# Mutations in an antibody Fv modeled against FliS

The target is the flagellar export chaperone FliS from Bacillota.

Target sequence: MNDPYKNYKDNSINTMTRGEQLILLLDKAVQRLTIVSLMMEDGNFTEAIINLNKTRDIFNYLMACLDKKFEFATDLLQLYSFINAEIVKAAGKKDKTAIDNLIPIVIELRDTWKEAEKLARINK

Starting Fv: VH: EVQLQESGPSLVKPSQTLSLTCSVTGDTSTLIRWNWIRKFPGNKLEYMGYIFFMDNTKYNPSLKSRISITRDTSKNQYYLQLNSVTTEDTATYYCARSKLMRAMDYWGQGTTLTVSS VL: DVLMTQTPLSLPVSLGDQASISCRSSQSLVDSNGINYLEWYLQKPGQSPKLLIYKASIRASGVPDRFSGSGSGTDFTLKISRVEAEDLGVYYCFQSRHSPDTFGAGTKLELK

Backbone model:
Amino acid sequence: MNDPYKNYKDNSINTMTRGEQLILLLDKAVQRLTIVSLMMEDGNFTEAIINLNKTRDIFNYLMACLDKKFEFATDLLQLYSFINAEIVKAAGKKDKTAIDNLIPIVIELRDTWKEAEKLARINK
Amino acid sequence: EVQLQESGPSLVKPSQTLSLTCSVTGDTSTLIRWNWIRKFPGNKLEYMGYIFFMDNTKYNPSLKSRISITRDTSKNQYYLQLNSVTTEDTATYYCARSKLMRAMDYWGQGTTLTVSS
Amino acid sequence: DVLMTQTPLSLPVSLGDQASISCRSSQSLVDSNGINYLEWYLQKPGQSPKLLIYKASIRASGVPDRFSGSGSGTDFTLKISRVEAEDLGVYYCFQSRHSPDTFGAGTKLELK
Repeated sequence: MNDPYKNYKDNSINTMTRGEQLILLLDKAVQRLTIVSLMMEDGNFTEAIINLNKTRDIFNYLMACLDKKFEFATDLLQLYSFINAEIVKAAGKKDKTAIDNLIPIVIELRDTWKEAEKLARINK
Repeated sequence: EVQLQESGPSLVKPSQTLSLTCSVTGDTSTLIRWNWIRKFPGNKLEYMGYIFFMDNTKYNPSLKSRISITRDTSKNQYYLQLNSVTTEDTATYYCARSKLMRAMDYWGQGTTLTVSS
Repeated sequence: DVLMTQTPLSLPVSLGDQASISCRSSQSLVDSNGINYLEWYLQKPGQSPKLLIYKASIRASGVPDRFSGSGSGTDFTLKISRVEAEDLGVYYCFQSRHSPDTFGAGTKLELK
């Protein structure tokens, strides 16, 4: 399995909570999708597809690590699968609009985890 | 401010289908479970089920194939159907919002439905 | 189904009293990450239920700090440090760990 953290070669990942690590991966997914949108606008589809594959690696990792007994596991699995399927279709059709429609969904997912982590810290 | 309002008939005959609408304003979020809950005479609450992003649904097994939750995202409306009703389905029905991994933080005002011959 | 047992079913109080409501589940509500899928709702007369507490101990937005939730696994408690008139109504615990999600029978907080 590809390790989506391999581009972070400092000690900061080793000291982060699991929730902080998840948020980092989702931030990276947003960044890569945003860059892909710009690359597609410029006609650079070769580099866009490389970044789309790296984005899929993030969601494949999230699906593989998902605890199936987690209350929200079914909803999260459906969502991660949807995102990956849309990435594959957008890459095949070179469809910038499909990528632009995904970005707010991934932002909302990241923000959902950010708020859950913030509330846990405040009430502890 | 997010607001939810249930609407539908107040009286349905036994064996018919109950159909209710939850109308939502003020919510721009996508990753939302739209829940249905009912309160029986005597103040007992029952969780009925939800619909989520891309029409993923989860239903209380006690309602089995009688329940259907659907949506129309262009109208921001969420629908409850309950088939083959009996007098035991007489209740106040609520819709409620929960963000993914959260709890039901906004509820509609409720609509009372009586099943009677 | 997970049975949610609330005690007492009726709790008469004077304003300013501390109130304590118990909720016991027939199965554990904690997951492997230590999260308890237990919520508390208040339904005031003529109103819809309002979320007070989720994950056993986290106050919802706008809920006064006189409300506190505690417990883990199968035993949970809601405490009100000083009861105010706006706190009167029926309190329900709710679990979402096991399908079907289930409510307790309710505890009516009322004036003596």

All structures and binding effects are computed predictions, not measurements. Heavy (H:) and light (L:) chains are each numbered sequentially, and residues without a prefix belong to FliS.

## H:F53N/L:Y37R

The model suggests that H:F53N/L:Y37R leaves affinity for FliS lower than before. In CDR-H2, H:F53 rests on L79, F82 and I105, a hydrophobic helical patch with which the small, polar asparagine keeps no steady contact. In CDR-L1, arginine lies against F72, whereas L:Y37 meets E71. Uncovering the patch is a likely cost, though the mutations are not separated. The starting Fv remains the template, the best design so far.

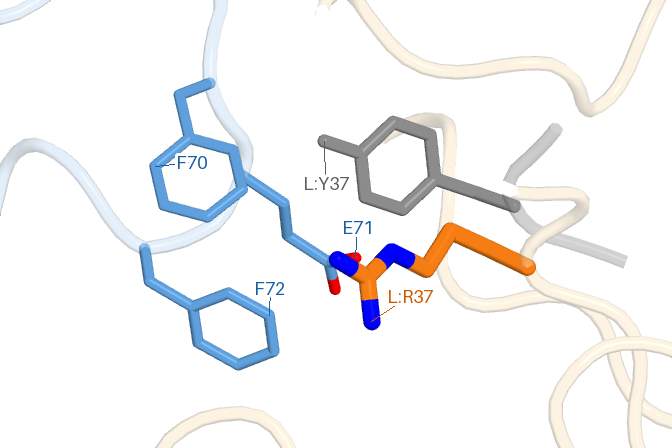
L:Y37R beside F70, E71 and F72, with the old side chain gray, the new one orange and target residues blue. Only one of the repeated predictions is pictured each time, with dashes for its possible hydrogen bonds; the text goes by what most predictions agree on, which may be fewer bonds.

## H:Y50N/L:R59N

Swap in H:Y50N/L:R59N and the Fv ends up a weaker binder in the prediction. H:Y50 in CDR-H2 lies against D75 and hydrogen-bonds to it, but the shorter asparagine does neither. L:R59 in CDR-L2 only grazes N123, and its replacement loses that touch. A new H:K58 salt bridge to D75 and an H:N56 hydrogen bond to Q78 apparently do not compensate. The template stands.

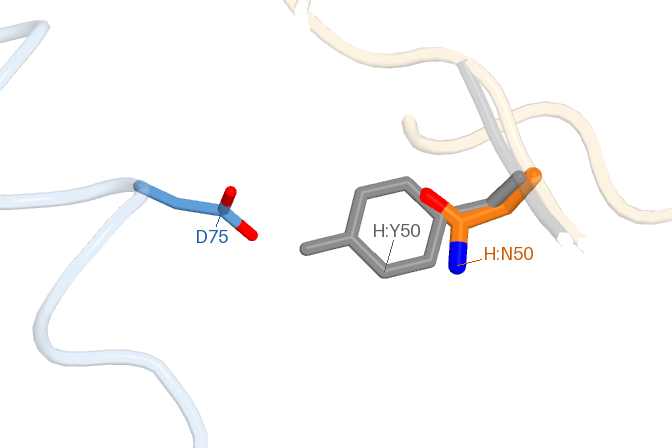
H:Y50N beside D75.

## H:R33G/H:L100T

The sequence containing H:R33G/H:L100T is predicted to bind far more loosely, and is set aside. In the template, H:R33 of CDR-H1 forms salt bridges with E71 and D75, and both it and H:L100 of CDR-H3 contact F72. Glycine removes the charge and threonine shrinks the nonpolar surface. Either could matter, but the mutant has no reliable pose to examine.

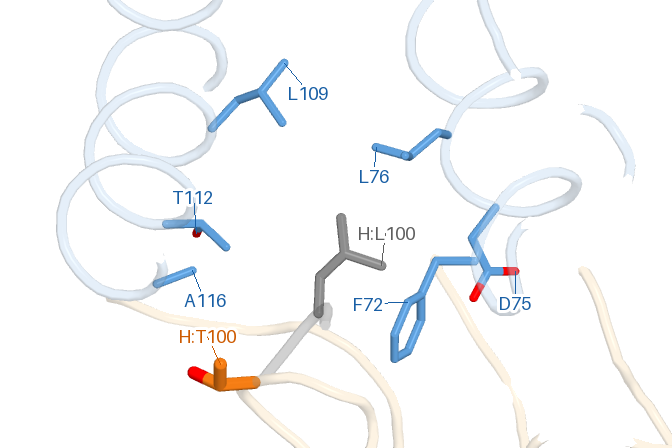
H:L100T overlaid on the template's pose, near F72, L76, L109 and T112.

## H:L100Q/H:M101S/L:D31V/L:I58L

On this prediction, H:L100Q/H:M101S/L:D31V/L:I58L would make binding much weaker. The template's H:L100 contacts F72, and H:M101 sits among F70, F72 and W113. L:D31 brushes F70, while L:I58 meets N123. Polar CDR-H3 residues plausibly suit this aromatic surface poorly, but the complex is too uncertain to assign new contacts or blame. No mutation is kept.

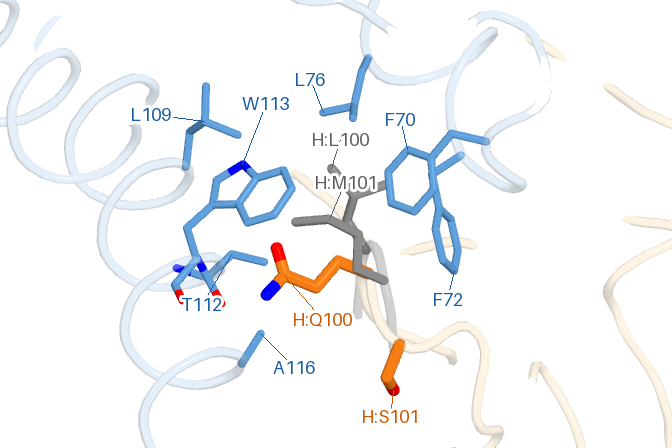
H:L100Q/H:M101S overlaid on the template's pose, near F70, F72 and W113.

## H:T30V/H:L31Y

The model suggests that H:T30V/H:L31Y leaves affinity far lower than before. Both original CDR-H1 residues hydrogen-bond to E108 through the backbone, and H:L31 also nestles against L79, E108 and L109. Tyrosine may be too bulky here, and valine lacks threonine's hydroxyl. Without a dependable pose these explanations stay tentative, and the template is unchanged.

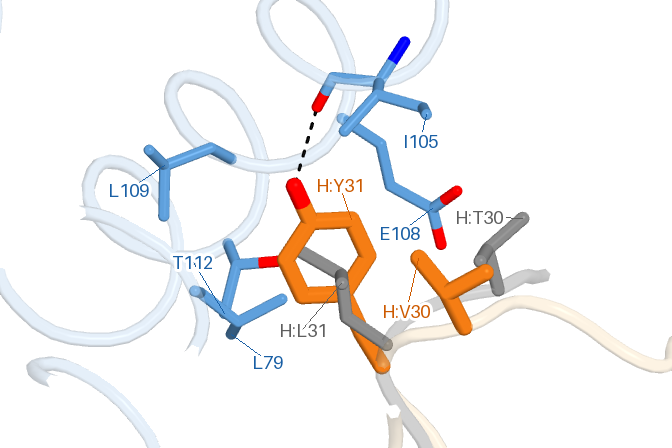
H:T30V/H:L31Y near L79, E108 and L109.

## H:M101L/L:D101F

Swap in H:M101L/L:D101F and the Fv ends up a stronger predicted binder. Leucine retains methionine's contacts with F70, F72 and W113 and adds T112. In CDR-L3, L:D101 has no lasting partner, whereas phenylalanine lies against E71. H:N56 also gains a hydrogen bond to Q78. Fuller packing and removal of a negative charge near E71 may both help. This mutant becomes the template.

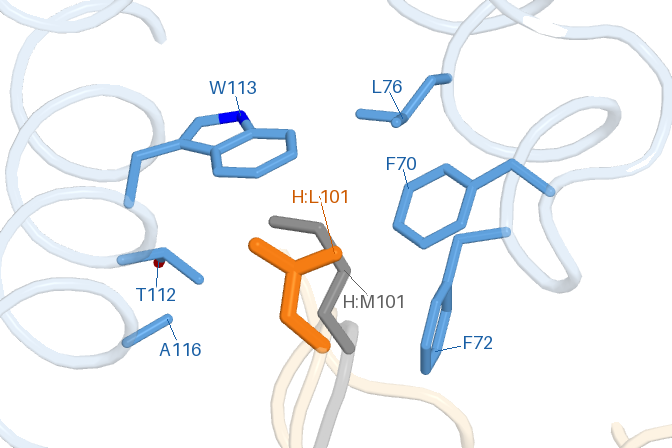
H:M101L among F70, F72, T112 and W113.

## H:L31V/L:Y37W

The sequence containing H:L31V/L:Y37W binds more loosely in the model. Valine preserves the backbone hydrogen bond and the packing on L79 and E108, but falls short of L109. Tryptophan keeps the F70 contact that L:Y37 now makes and trades E71 for F72. H:R33 loses its salt bridge to E71. Changes in either chain could be responsible, and neither is carried forward.

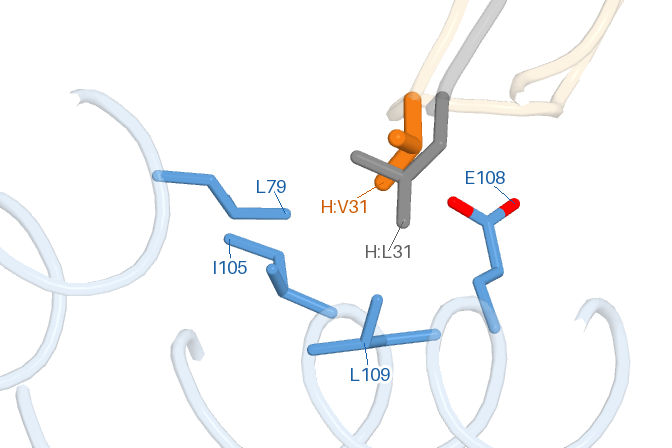
H:L31V near L79, E108 and L109.

## H:M54Q/H:R102G/L:V30L/L:I35L

On this prediction, H:M54Q/H:R102G/L:V30L/L:I35L would make binding stronger. In CDR-L1, leucine reaches L119, A120 and N123, where L:I35 has no steady contact, and L:S57 gains a hydrogen bond to N123. H:Q54 rests on F82 as methionine does, and L:30 stays unengaged. Glycine gives up the H:R102 salt bridge to E115, and L:Y37 leaves E71. The new leucine packing is a plausible source of the gain, although it is not isolated. All four mutations enter the template.

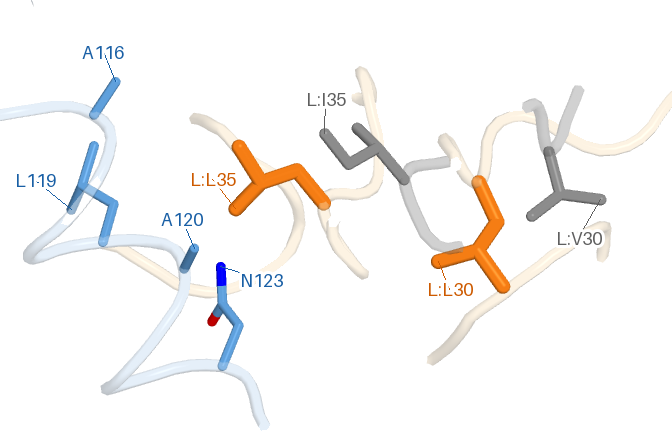
L:V30L/L:I35L with A116, L119, A120 and N123.

## H:L31W/H:L101V

The model suggests that H:L31W/H:L101V leaves affinity much lower than before. Tryptophan still meets L79, E108 and L109 but loses the backbone hydrogen bond. Valine holds only F72, surrendering F70, T112 and W113. Despite some new contacts nearby, H:R33 leaves F72, H:F53 leaves I105 and L:L35 leaves N123. One site appears overfilled and the other underfilled, so the template stays.

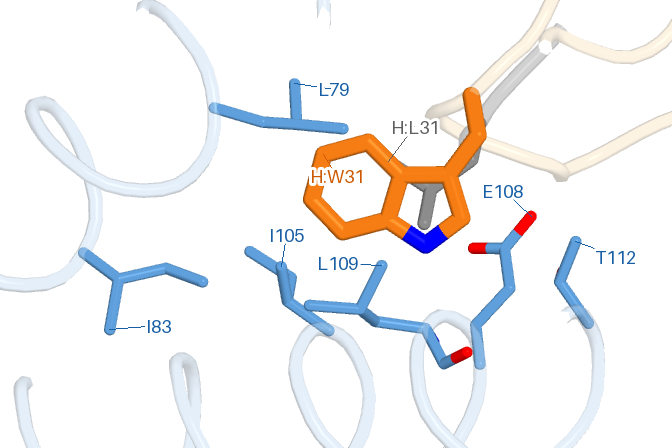
H:L31W near L79, I105, E108 and L109.

## H:Y50N/L:F101K

Swap in H:Y50N/L:F101K and the Fv is expected to bind about like the template, which is retained. Asparagine again abandons D75. Lysine keeps phenylalanine's contact with E71 and adds a salt bridge, while H:K58 gains a salt bridge to D75 and hydrogen bonds to T74 and the E71 backbone. H:L100 loses F72, and L:L35 loses N123. The new polar interactions may offset the losses, suggesting that H:Y50 is replaceable in some settings.

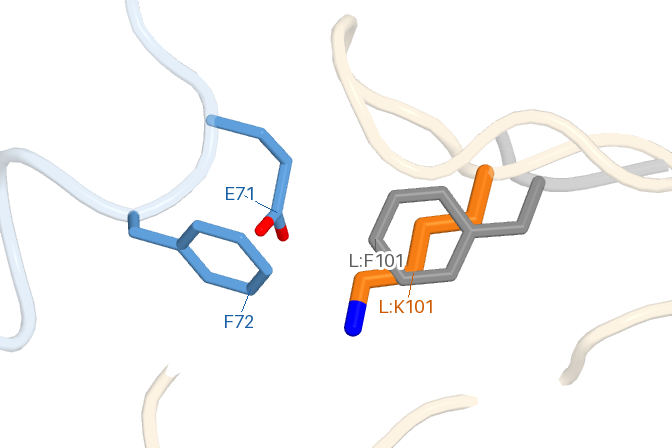
L:F101K beside E71 and F72.

## H:F53N/L:L35V

The sequence containing H:F53N/L:L35V is computed to bind more loosely and is dropped. Asparagine merely skims L79, leaving F82 and I105. Valine loses leucine's hold on L119, A120 and N123, and the L:S57 hydrogen bond to N123 disappears. H:T30 gains a hydrogen bond to E108, but this seems a poor exchange for reduced nonpolar packing at both sites.

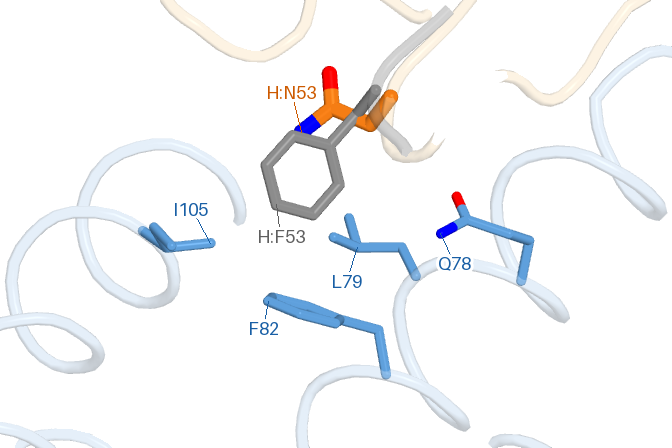
H:F53N near L79, F82 and I105.

## H:F53Q/H:K58W

On this prediction, H:F53Q/H:K58W would make binding far weaker. Glutamine is longer than asparagine, yet only brushes L79 and I105 and misses F82. Tryptophan removes the H:K58 salt bridge to E71 and finds no steady partner. The extra H:T30 hydrogen bond to E108 recurs. Losing a charge pair on top of the aromatic packing may explain the larger drop. The template stands.

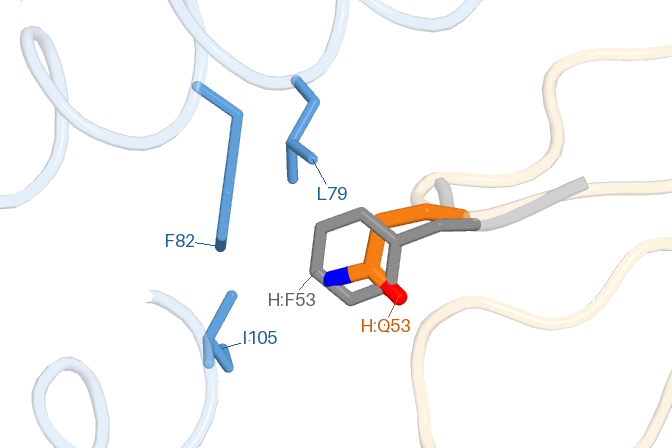
H:F53Q near L79, F82 and I105.

## H:L101F/L:I58N

The model suggests that H:L101F/L:I58N leaves affinity higher than before. Phenylalanine keeps F72, T112 and W113 and exchanges F70 for L76. In CDR-L2, asparagine only grazes L119 and N123, whereas L:I58 sits against L119. Since the light-chain contact thins, a better fit of the ring in its largely hydrophobic pocket is the likelier explanation. Both mutations join the template.

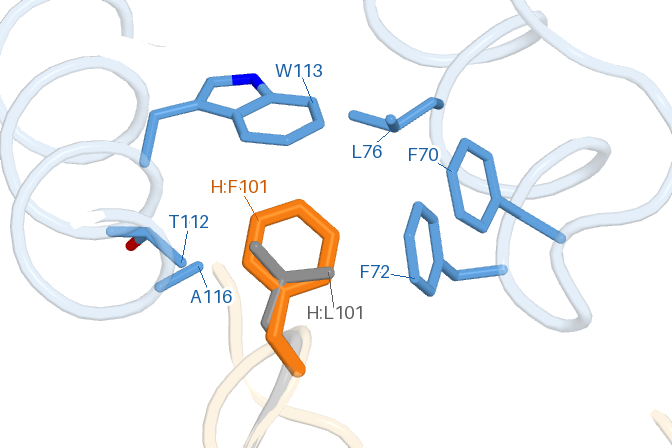
H:L101F among F70, F72, L76, T112 and W113.

## H:Y50V/H:K58N/L:N33R/L:N58Q

Swap in H:Y50V/H:K58N/L:N33R/L:N58Q and the Fv ends up a much weaker binder in the model. Valine loses the H:Y50 interactions with D75, and asparagine loses the H:K58 salt bridge and hydrogen bond to E71. H:R33 also releases E71. Arginine trades the L:N33 contact with F70 for a salt bridge to E117, and L:Q58 settles against L119. These gains probably cannot repay the combined losses around E71 and D75, and the template is kept.

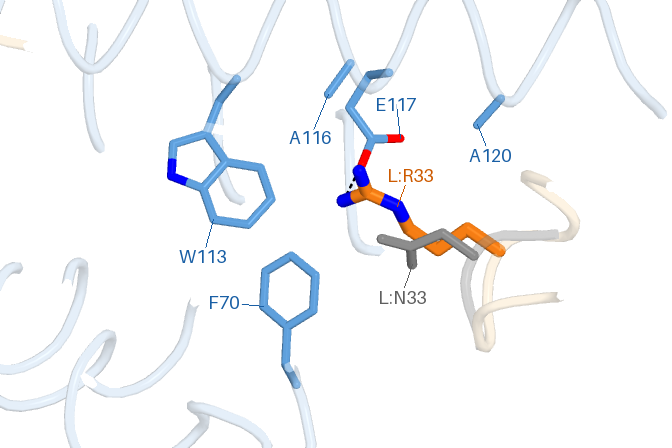
L:N33R near F70, W113 and E117.

## H:N56Q/L:F101Y

The sequence containing H:N56Q/L:F101Y is predicted to bind with roughly unchanged tightness. Glutamine stays against Q78 but forfeits the H:N56 hydrogen bonds to D75 and Q78. Tyrosine preserves the packing on E71 and adds a hydrogen bond to it. L:Y37 gains F72, while H:R33 loses its E71 salt bridge. Gains and losses appear to balance, so the template is not replaced.

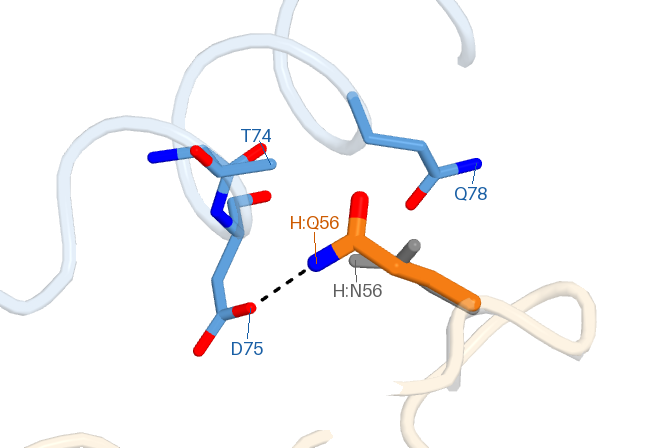
H:N56Q near T74, D75 and Q78.

## The resulting design

The best design carries H:M54Q/H:M101F/H:R102G and L:V30L/L:I35L/L:I58N/L:D101F. It is predicted to bind far better than the starting Fv, and its modeled interface is confident.

Final Fv: VH: EVQLQESGPSLVKPSQTLSLTCSVTGDTSTLIRWNWIRKFPGNKLEYMGYIFFQDNTKYNPSLKSRISITRDTSKNQYYLQLNSVTTEDTATYYCARSKLFGAMDYWGQGTTLTVSS VL: DVLMTQTPLSLPVSLGDQASISCRSSQSLLDSNGLNYLEWYLQKPGQSPKLLIYKASNRASGVPDRFSGSGSGTDFTLKISRVEAEDLGVYYCFQSRHSPFTFGAGTKLELK

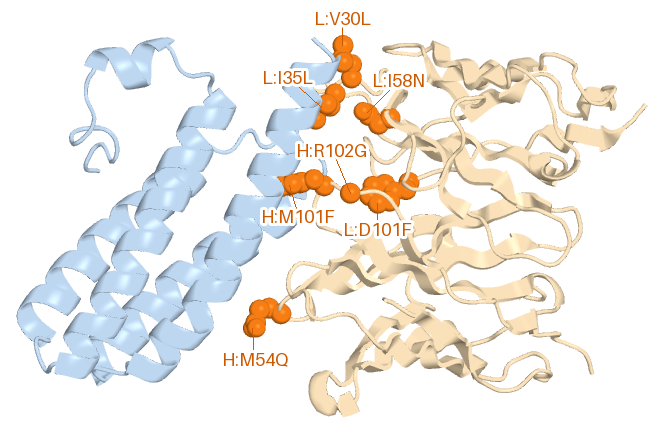
The whole final complex, with FliS pale blue, the Fv pale orange and side chains that differ from the start as orange spheres.

## What FliS wants from a binder

The predictions favor well-fitted hydrophobic side chains on the FliS helices: phenylalanine at H:101 against F72, L76, T112 and W113, phenylalanine at H:53 over L79, F82 and I105, and leucine at L:35 against L119 and A120. At H:31, leucine appears the best size tried, reaching L79 and L109 while its backbone bonds to E108.

Around the acidic E71 and D75, the models favor positive charges at H:R33 and H:K58 and hydrogen-bond donors at H:Y50 and H:N56. At L:101, phenylalanine, tyrosine and lysine all engage E71, and the latter two may compensate for a donor lost nearby. The H:R102 salt bridge to E115 appears dispensable.

Because mutations always come in groups, single-site preferences are inferences. With that limit, the predictions argue against polar residues at H:53 or H:100, small ones at H:101, valine or large aromatics at H:31, valine at L:35, and removing the charges that face E71 and D75.